Reshaping a minibinder for a viral tail completion protein

The target, a tail completion protein from a prokaryotic dsDNA virus: METNNLERYLESFGKYIVKQARTNLTKGKKNVDKNLYNSLSFKVVEDSGGFTLKLYMSDYGKYVDKGVSGTKKAQKYTDYKGETKTTPYKRAKQPPSGLIERWIKKRGIRGRVDKKWKSAGNKGGQFITDKSFAFLISRSIKFNGTKGISFFQRPLMLGLKRFRNEMLSAVKKDILNTLDKAPNTTVK

The starting binder, 66 residues long: SERRFYRVMRRYAPEIRRALDADDFDALQRIFSEIAREAGLRRPPFFLSLDPRTGNLRVFRLYRAS

The site combines a helical face of the target, including Leu156, Val171, Ile175 and Leu179, with an exposed strand edge at Phe51 and Leu53. The binder lays two helices against that face and pairs its second strand with the edge.

All structures and outcomes here are computed predictions, not measurements. Each variant adds substitutions to the baseline, the best binder so far, and replaces it only if predicted to be better.

Claim: R43Q/L48Q/A65T is predicted to be a better binder than the baseline, our starting design. Agree or disagree? The binder's loop residue Arg43 and first-strand Leu48 make no steady contact, while Ala65 rests on target Lys181.

Result: Disagree; predicted binding is about equal. The variant's position on the target is uncertain, so contacts cannot say why.

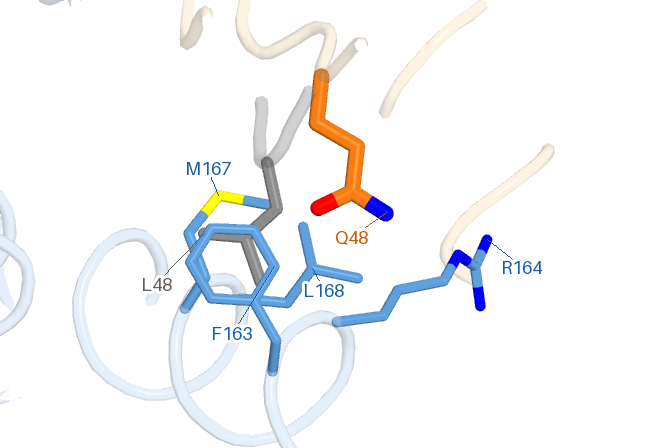
L48Q near target Phe163, Met167 and Leu168, with the old side chain gray, the new one orange and target residues blue. In every panel, a dashed line is a polar contact in that particular model; a bond that most other predictions lack is treated as absent in the text.

Would I16K/R17Y tighten or loosen the predicted grip? In the binder's first helix, Ile16 and Arg17 both touch target Leu179, and Arg17 forms a salt bridge with target Asp180.

Result: Loosen it, the prediction says. No reliable pose emerges, but lysine plausibly suits a leucine neighbor poorly, and tyrosine cannot keep the salt bridge.

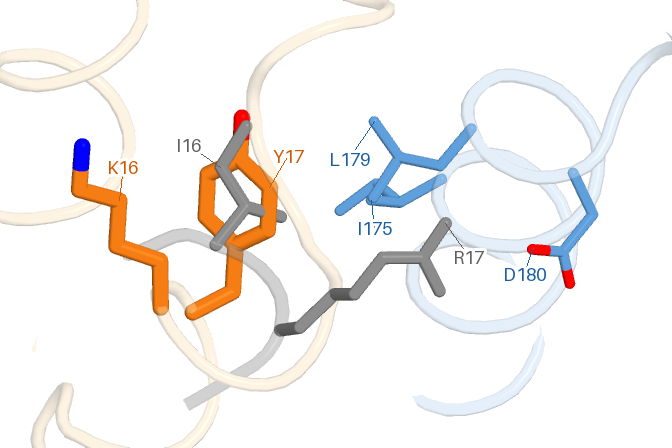
I16K/R17Y laid onto the baseline's pose, beside target Ile175, Leu179 and Asp180.

How does E34R/L50I/F60N stack up against the baseline? The binder's Glu34, in the second helix, has no steady partner. On its strands, Leu50 touches target Tyr80 and Leu156, and Phe60 touches target Gly49.

Result: Ahead in predicted binding, so it becomes the baseline. Ile50 meets target Tyr80 and Leu160, Asn60 only grazes the target, and Arg34 stays free. The binder's Arg58 now lies against target Gly50 and Phe51, and its Arg61 hydrogen-bonds to target Asp47's backbone. A snugger strand edge may explain the gain, though no single substitution can be credited.

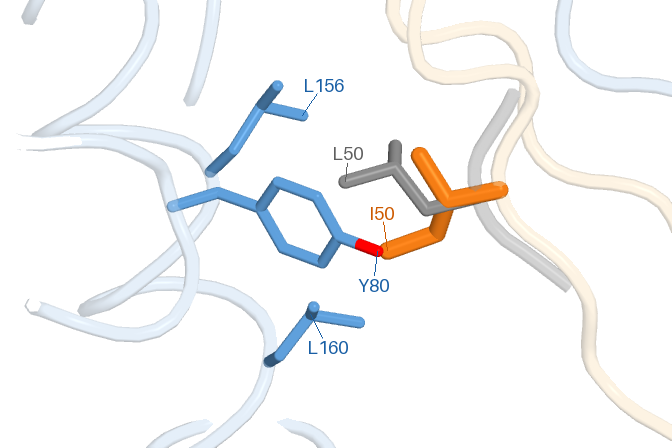
L50I among target Tyr80, Leu156 and Leu160.

Does R11L/A13L/N56S weaken or strengthen predicted binding? In the binder's first helix, Arg11 has no steady contact and Ala13 touches target Leu179. Its second-strand Asn56 rests on target Lys54 and hydrogen-bonds to target Leu55's backbone.

Result: It greatly weakens predicted binding. Without a dependable pose, crowding at position 13 and a serine too short for the hydrogen bond remain guesses.

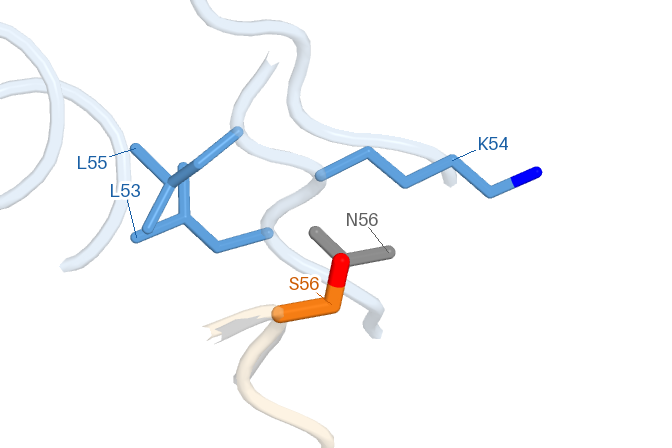
N56S beside target Leu53, Lys54 and Leu55.

Claim: D24I/L57Y improves on the baseline's predicted binding. Agree or disagree? The binder's loop residue Asp24 skims target Leu168. Its second-strand Leu57 nestles against target Phe13 and Leu53, pairing backbones with the latter.

Result: Disagree; it is predicted to bind far worse. Its placement is unresolved, but tyrosine's bulk and hydroxyl may fit badly in that greasy pocket.

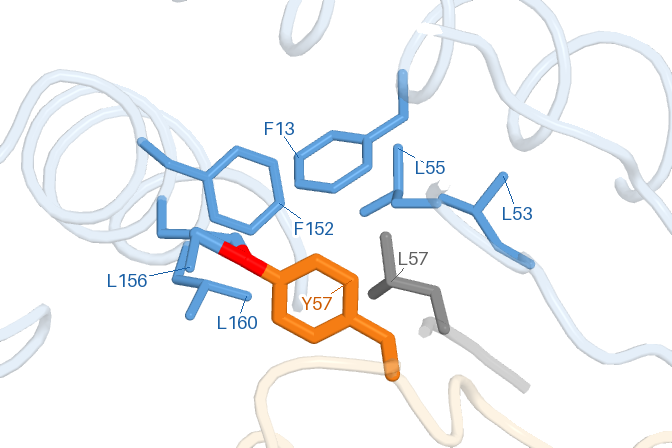
L57Y among target Phe13, Leu53, Leu156 and Leu160.

Would R10F/F25W/F46A tighten or loosen the modelled grip? The binder's Arg10, in the first helix, hydrogen-bonds to target Leu179's backbone and touches target Ala182. Its second-helix Phe25 meets target Arg164 and Leu168, and its loop residue Phe46 covers target Val171, Asp174 and Ile175.

Result: Tighten it, by prediction, and all three substitutions carry forward. Phe10 lies on target Thr178, Leu179 and Pro183, and Trp25 spans target Leu168, Val171 and Lys172. Ala46 loses contact, but the binder's Phe47 takes up target Val171 and its Leu57 reaches target Met167. Better nonpolar coverage seems to outweigh a lost salt bridge between binder Asp26 and target Arg164.

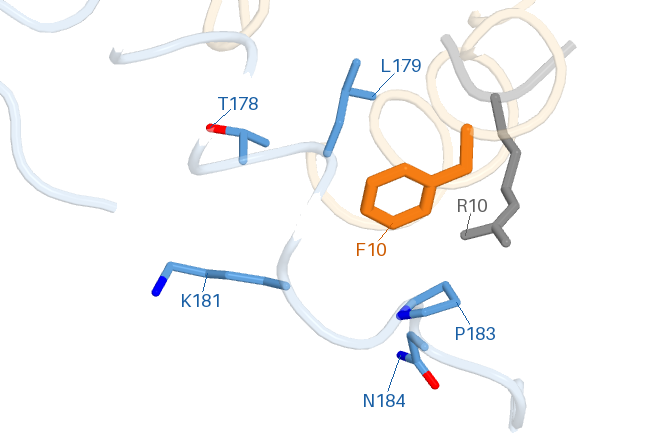
R10F near target Thr178, Leu179 and Pro183, with the old binder laid onto the new pose.

How does V59G/Y63R/R64Y compare with the baseline? The binder's second-strand Val59 touches target Leu6 and Leu10 and pairs backbones with target Phe51. Tyr63 and Arg64, in the binder's tail, now lack steady contacts.

Result: Far behind in predicted binding. Gly59 keeps the backbone pairing but loses both leucines, Arg63 hydrogen-bonds to target Ser48's backbone, and Tyr64 stays free. Glycine probably leaves a cavity and makes the strand floppier.

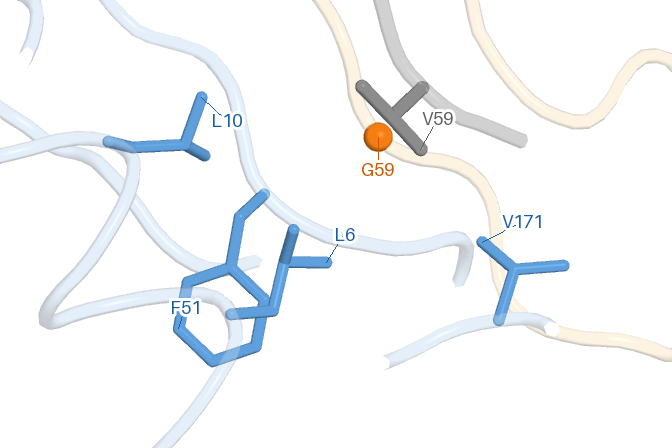
V59G beside target Leu6, Leu10 and Phe51.

Does W25A/I50F/R64I weaken or strengthen computed binding? The binder's Trp25 covers target Leu168, Val171 and Lys172, its Ile50 meets target Tyr80 and Leu160, and its Arg64 is unengaged.

Result: It weakens predicted binding sharply. Phe50 touches target Tyr80 and Leu156, and Ile64 finds target Val171 and Ile175. But Ala25 reaches nothing, and the binder's Tyr6 and Met9 slip off target Thr178. Losing the broad tryptophan ring is a likely contributor.

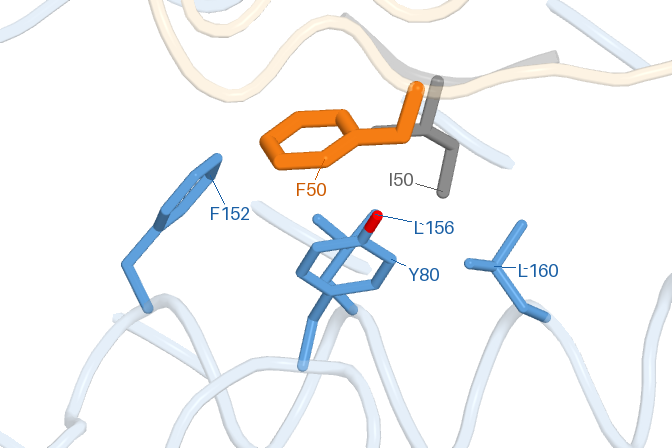
I50F among target Tyr80, Phe152, Leu156 and Leu160.

Claim: L28V/L48W is predicted to bind better than the baseline. Agree or disagree? The binder's second-helix Leu28 just brushes target Ile175, and its Leu48 brushes target Arg164 and Leu168.

Result: Agree; predicted binding improves, making this the baseline. Val28 has no steady contact, while Trp48 settles onto target Leu160, Phe163 and Met167. The binder's Phe47 and Val59 also reach target Met167, and its Leu57 shifts from there to target Phe163. The large ring appears to fill a hydrophobic patch that leucine underused.

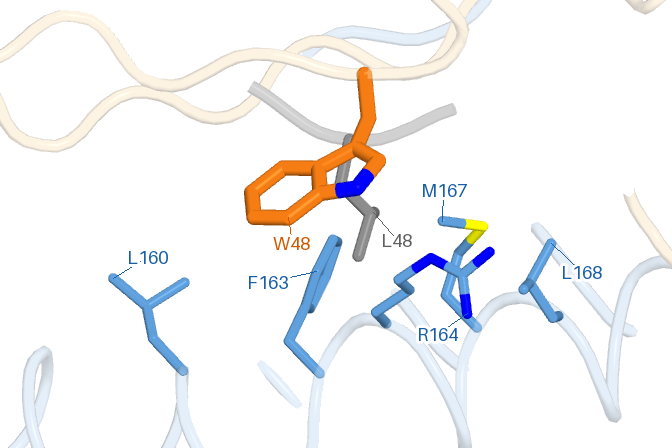
L48W against target Leu160, Phe163 and Met167.

Would R17Q/V28F/L62F tighten or loosen the predicted grip? The binder's Arg17 touches target Leu179 and pairs with target Asp180, its Val28 is free, and its loop residue Leu62 rests on target Ile175.

Result: The model has it loosening. Phe28 and Phe62 both reach target Ile175, the latter adding target Val171, but Gln17 merely grazes target Leu176. The salt bridge goes, and the binder's Tyr6 and Met9 lose target Thr178, perhaps because the new rings wedge the first helix away.

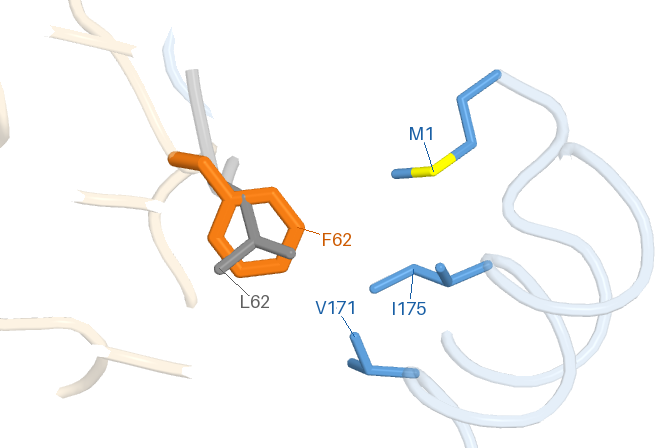
L62F near target Met1, Val171 and Ile175.

How does F10D/R53H/R64Q stack up? The binder's Phe10 lies on target Thr178, Leu179 and Ala182. Its loop residue Arg53 skims target Lys66, and its Arg64 has no steady partner.

Result: Roughly level in predicted binding, so the baseline stays. Asp10 brushes target Ala182 through Thr185, His53 target Lys66, and Gln64 target Gly49. Phe10 therefore looks dispensable, perhaps because it sits at the rim, where water can reach a charge.

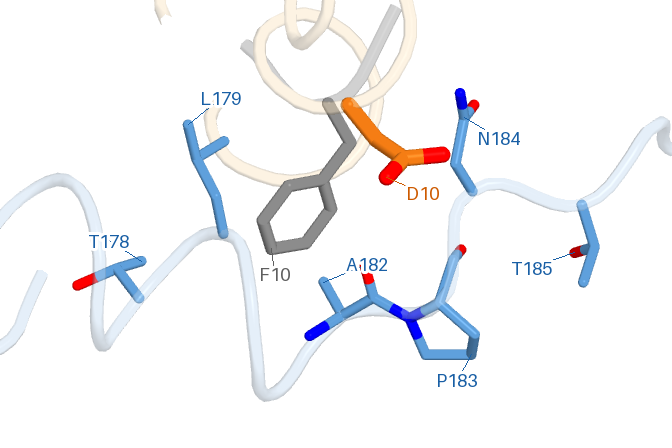
F10D beside target Thr178, Leu179 and Ala182 through Thr185.

Does A13L/V59H weaken or strengthen modelled binding? The binder's Ala13 touches target Leu179, and its Val59 sits among target Leu6, Leu10 and Met167.

Result: Predicted binding is much weaker. His59 keeps the backbone pairing and touches target Leu6 and Phe51, but loses target Leu10 and Met167. Leu13 retains target Leu179, while the binder's Met9, Phe10 and Ile16 each shed a contact. A polar ring in a greasy pocket, a crowded helix, or both could be responsible.

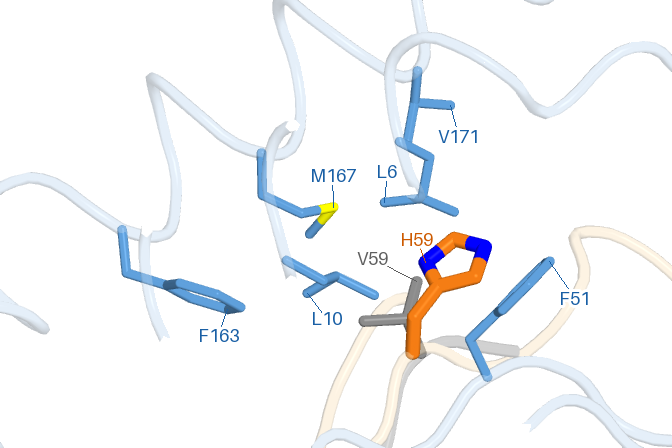
V59H among target Leu6, Leu10, Phe51 and Met167.

Claim: L20F/L57F/R61F beats the baseline on predicted binding. Agree or disagree? The binder's first-helix Leu20 meets target Lys172, Ile175 and Leu176, and its Leu57 meets target Phe13, Leu53, Leu160 and Phe163. Its loop residue Arg61 forms a salt bridge with target Glu46 and hydrogen-bonds to the adjoining backbone.

Result: Disagree; it is expected to bind worse. Phe20 keeps the packing but drops a backbone hydrogen bond to target Lys172, and Phe57 adds target Leu156. Phe61 lies along the target's hairpin turn without arginine's side-chain bonds. The extra bulk apparently cannot repay those polar losses.

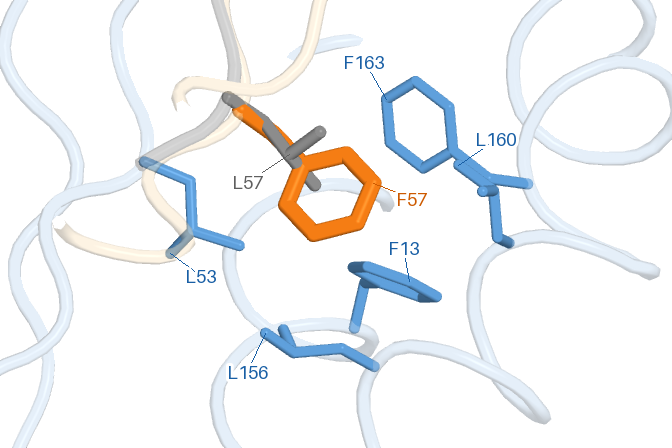
L57F among target Phe13, Leu53, Leu156, Leu160 and Phe163.

Would I16F/L20K/R58F tighten or loosen the computed grip? The binder's Ile16 touches target Leu179, and its Leu20 covers target Lys172, Ile175 and Leu176. Its second-strand Arg58 forms a salt bridge with target Asp47 and a hydrogen bond with target Thr52.

Result: Loosen it greatly, according to the prediction. Phe16 and Lys20 make no steady contact, and Phe58 lies on target Gly49 through Phe51 without either polar bond. Damage to both the helix and strand contacts probably adds up.

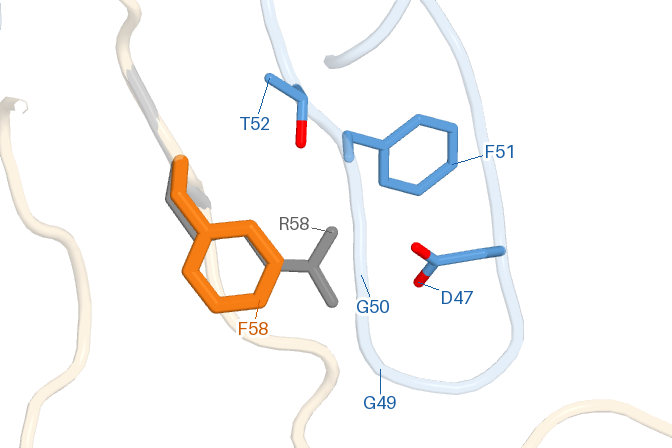
R58F beside target Asp47 and Gly49 through Thr52.

How does I16E/L20D compare with the baseline? The binder's Ile16 and Leu20 together cover the target helix from Lys172 to Leu179.

Result: Far behind, as modelled. Neither acid holds a contact, the pose shifts, and the binder's Tyr6 and Met9 come off target Thr178. Burying carboxylates against a largely nonpolar surface is costly, which likely drives the helix away.

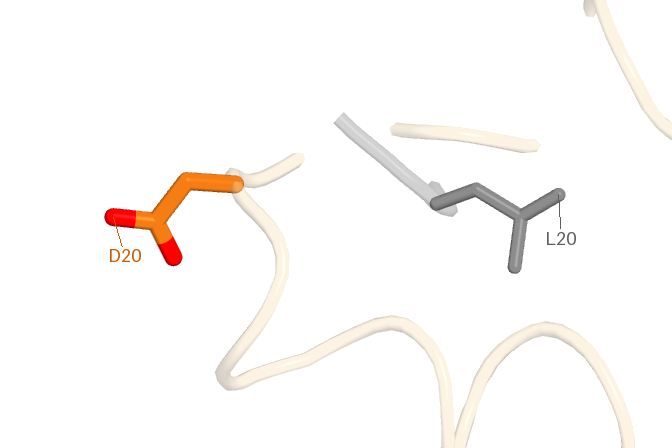
L20D, with the old binder laid onto the new pose and no target residue close enough to draw.

Does W48L/N56E weaken or strengthen predicted binding? The binder's Trp48 covers target Leu160, Phe163 and Met167, and its Asn56 touches target Lys54 and hydrogen-bonds to target Leu55's backbone.

Result: It weakens predicted binding. Leu48 keeps only target Phe163, and Glu56 touches target Thr52 and Lys54 without the hydrogen bond. This fits the idea that tryptophan fills the patch better, though either substitution could contribute.

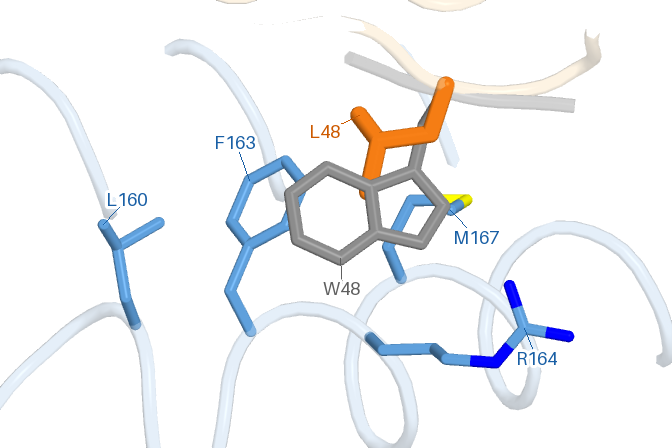
W48L beside target Leu160, Phe163 and Met167.

Claim: F32I/L57M/V59T is expected to be a better binder than the baseline. Agree or disagree? The binder's second-helix Phe32 touches target Met1 and Ile175, while its Leu57 and Val59 fill the pockets by target Phe13 and Leu10.

Result: Disagree; predicted binding is worse. Ile32 loses contact, and Met57 trades target Phe163 for Met167. Thr59 gains a hydrogen bond to target Phe51's backbone but loses target Met167. The new bond seemingly cannot offset thinner hydrophobic packing.

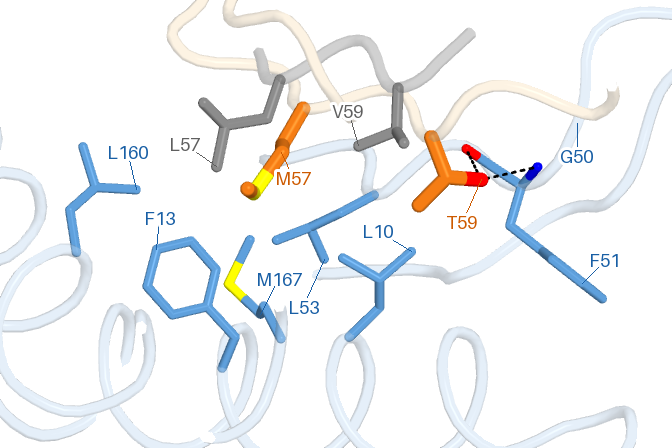
L57M/V59T near target Leu10, Phe13, Phe51, Leu53 and Met167.

The best design carries R10F/F25W/L28V/E34R/F46A/L48W/L50I/F60N. It has a confidently modelled interface and is predicted to bind far better than the start.

Its sequence: SERRFYRVMFRYAPEIRRALDADDWDAVQRIFSRIAREAGLRRPPAFWSIDPRTGNLRVNRLYRAS

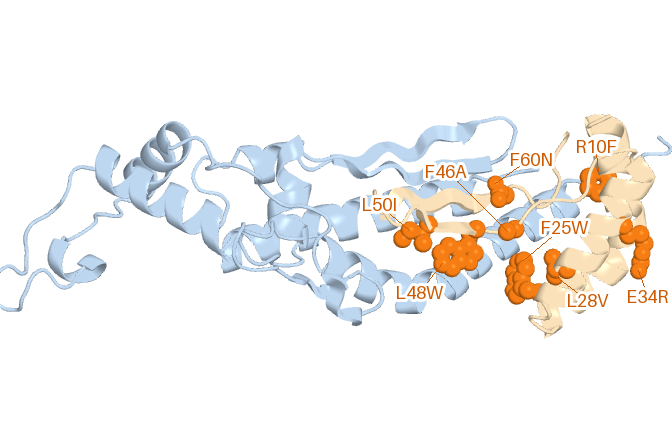
The final complex, with the target pale blue, the binder pale orange and side chains that differ from the start as orange spheres.

So what does this target want? Substitutions always came in groups, so single-position lessons are inferences. The predictions favor broad hydrophobic coverage of its helical face: binder Trp48 on target Leu160, Phe163 and Met167, binder Trp25 and Phe47 around target Leu168 and Val171, and binder Phe32 on target Ile175. Farther along, they favor a small Ala13 and aliphatic Ile16 and Leu20 in the binder's first helix, with Ile50 reaching target Tyr80 from the first strand.

At the strand edge, they favor backbone pairing backed by the binder's aliphatic Leu57 and Val59, with Asn56 hydrogen-bonding alongside. Around the rim, they favor binder Arg17, Arg58 and Arg61 facing target Asp180, Asp47 and Glu46, while binder positions 10, 53 and 64 look more forgiving.

The predictions argue against charges at binder positions 16 and 20, aromatic rings at 57, glycine or polar side chains at 59, shrinking either tryptophan, and giving up those salt bridges.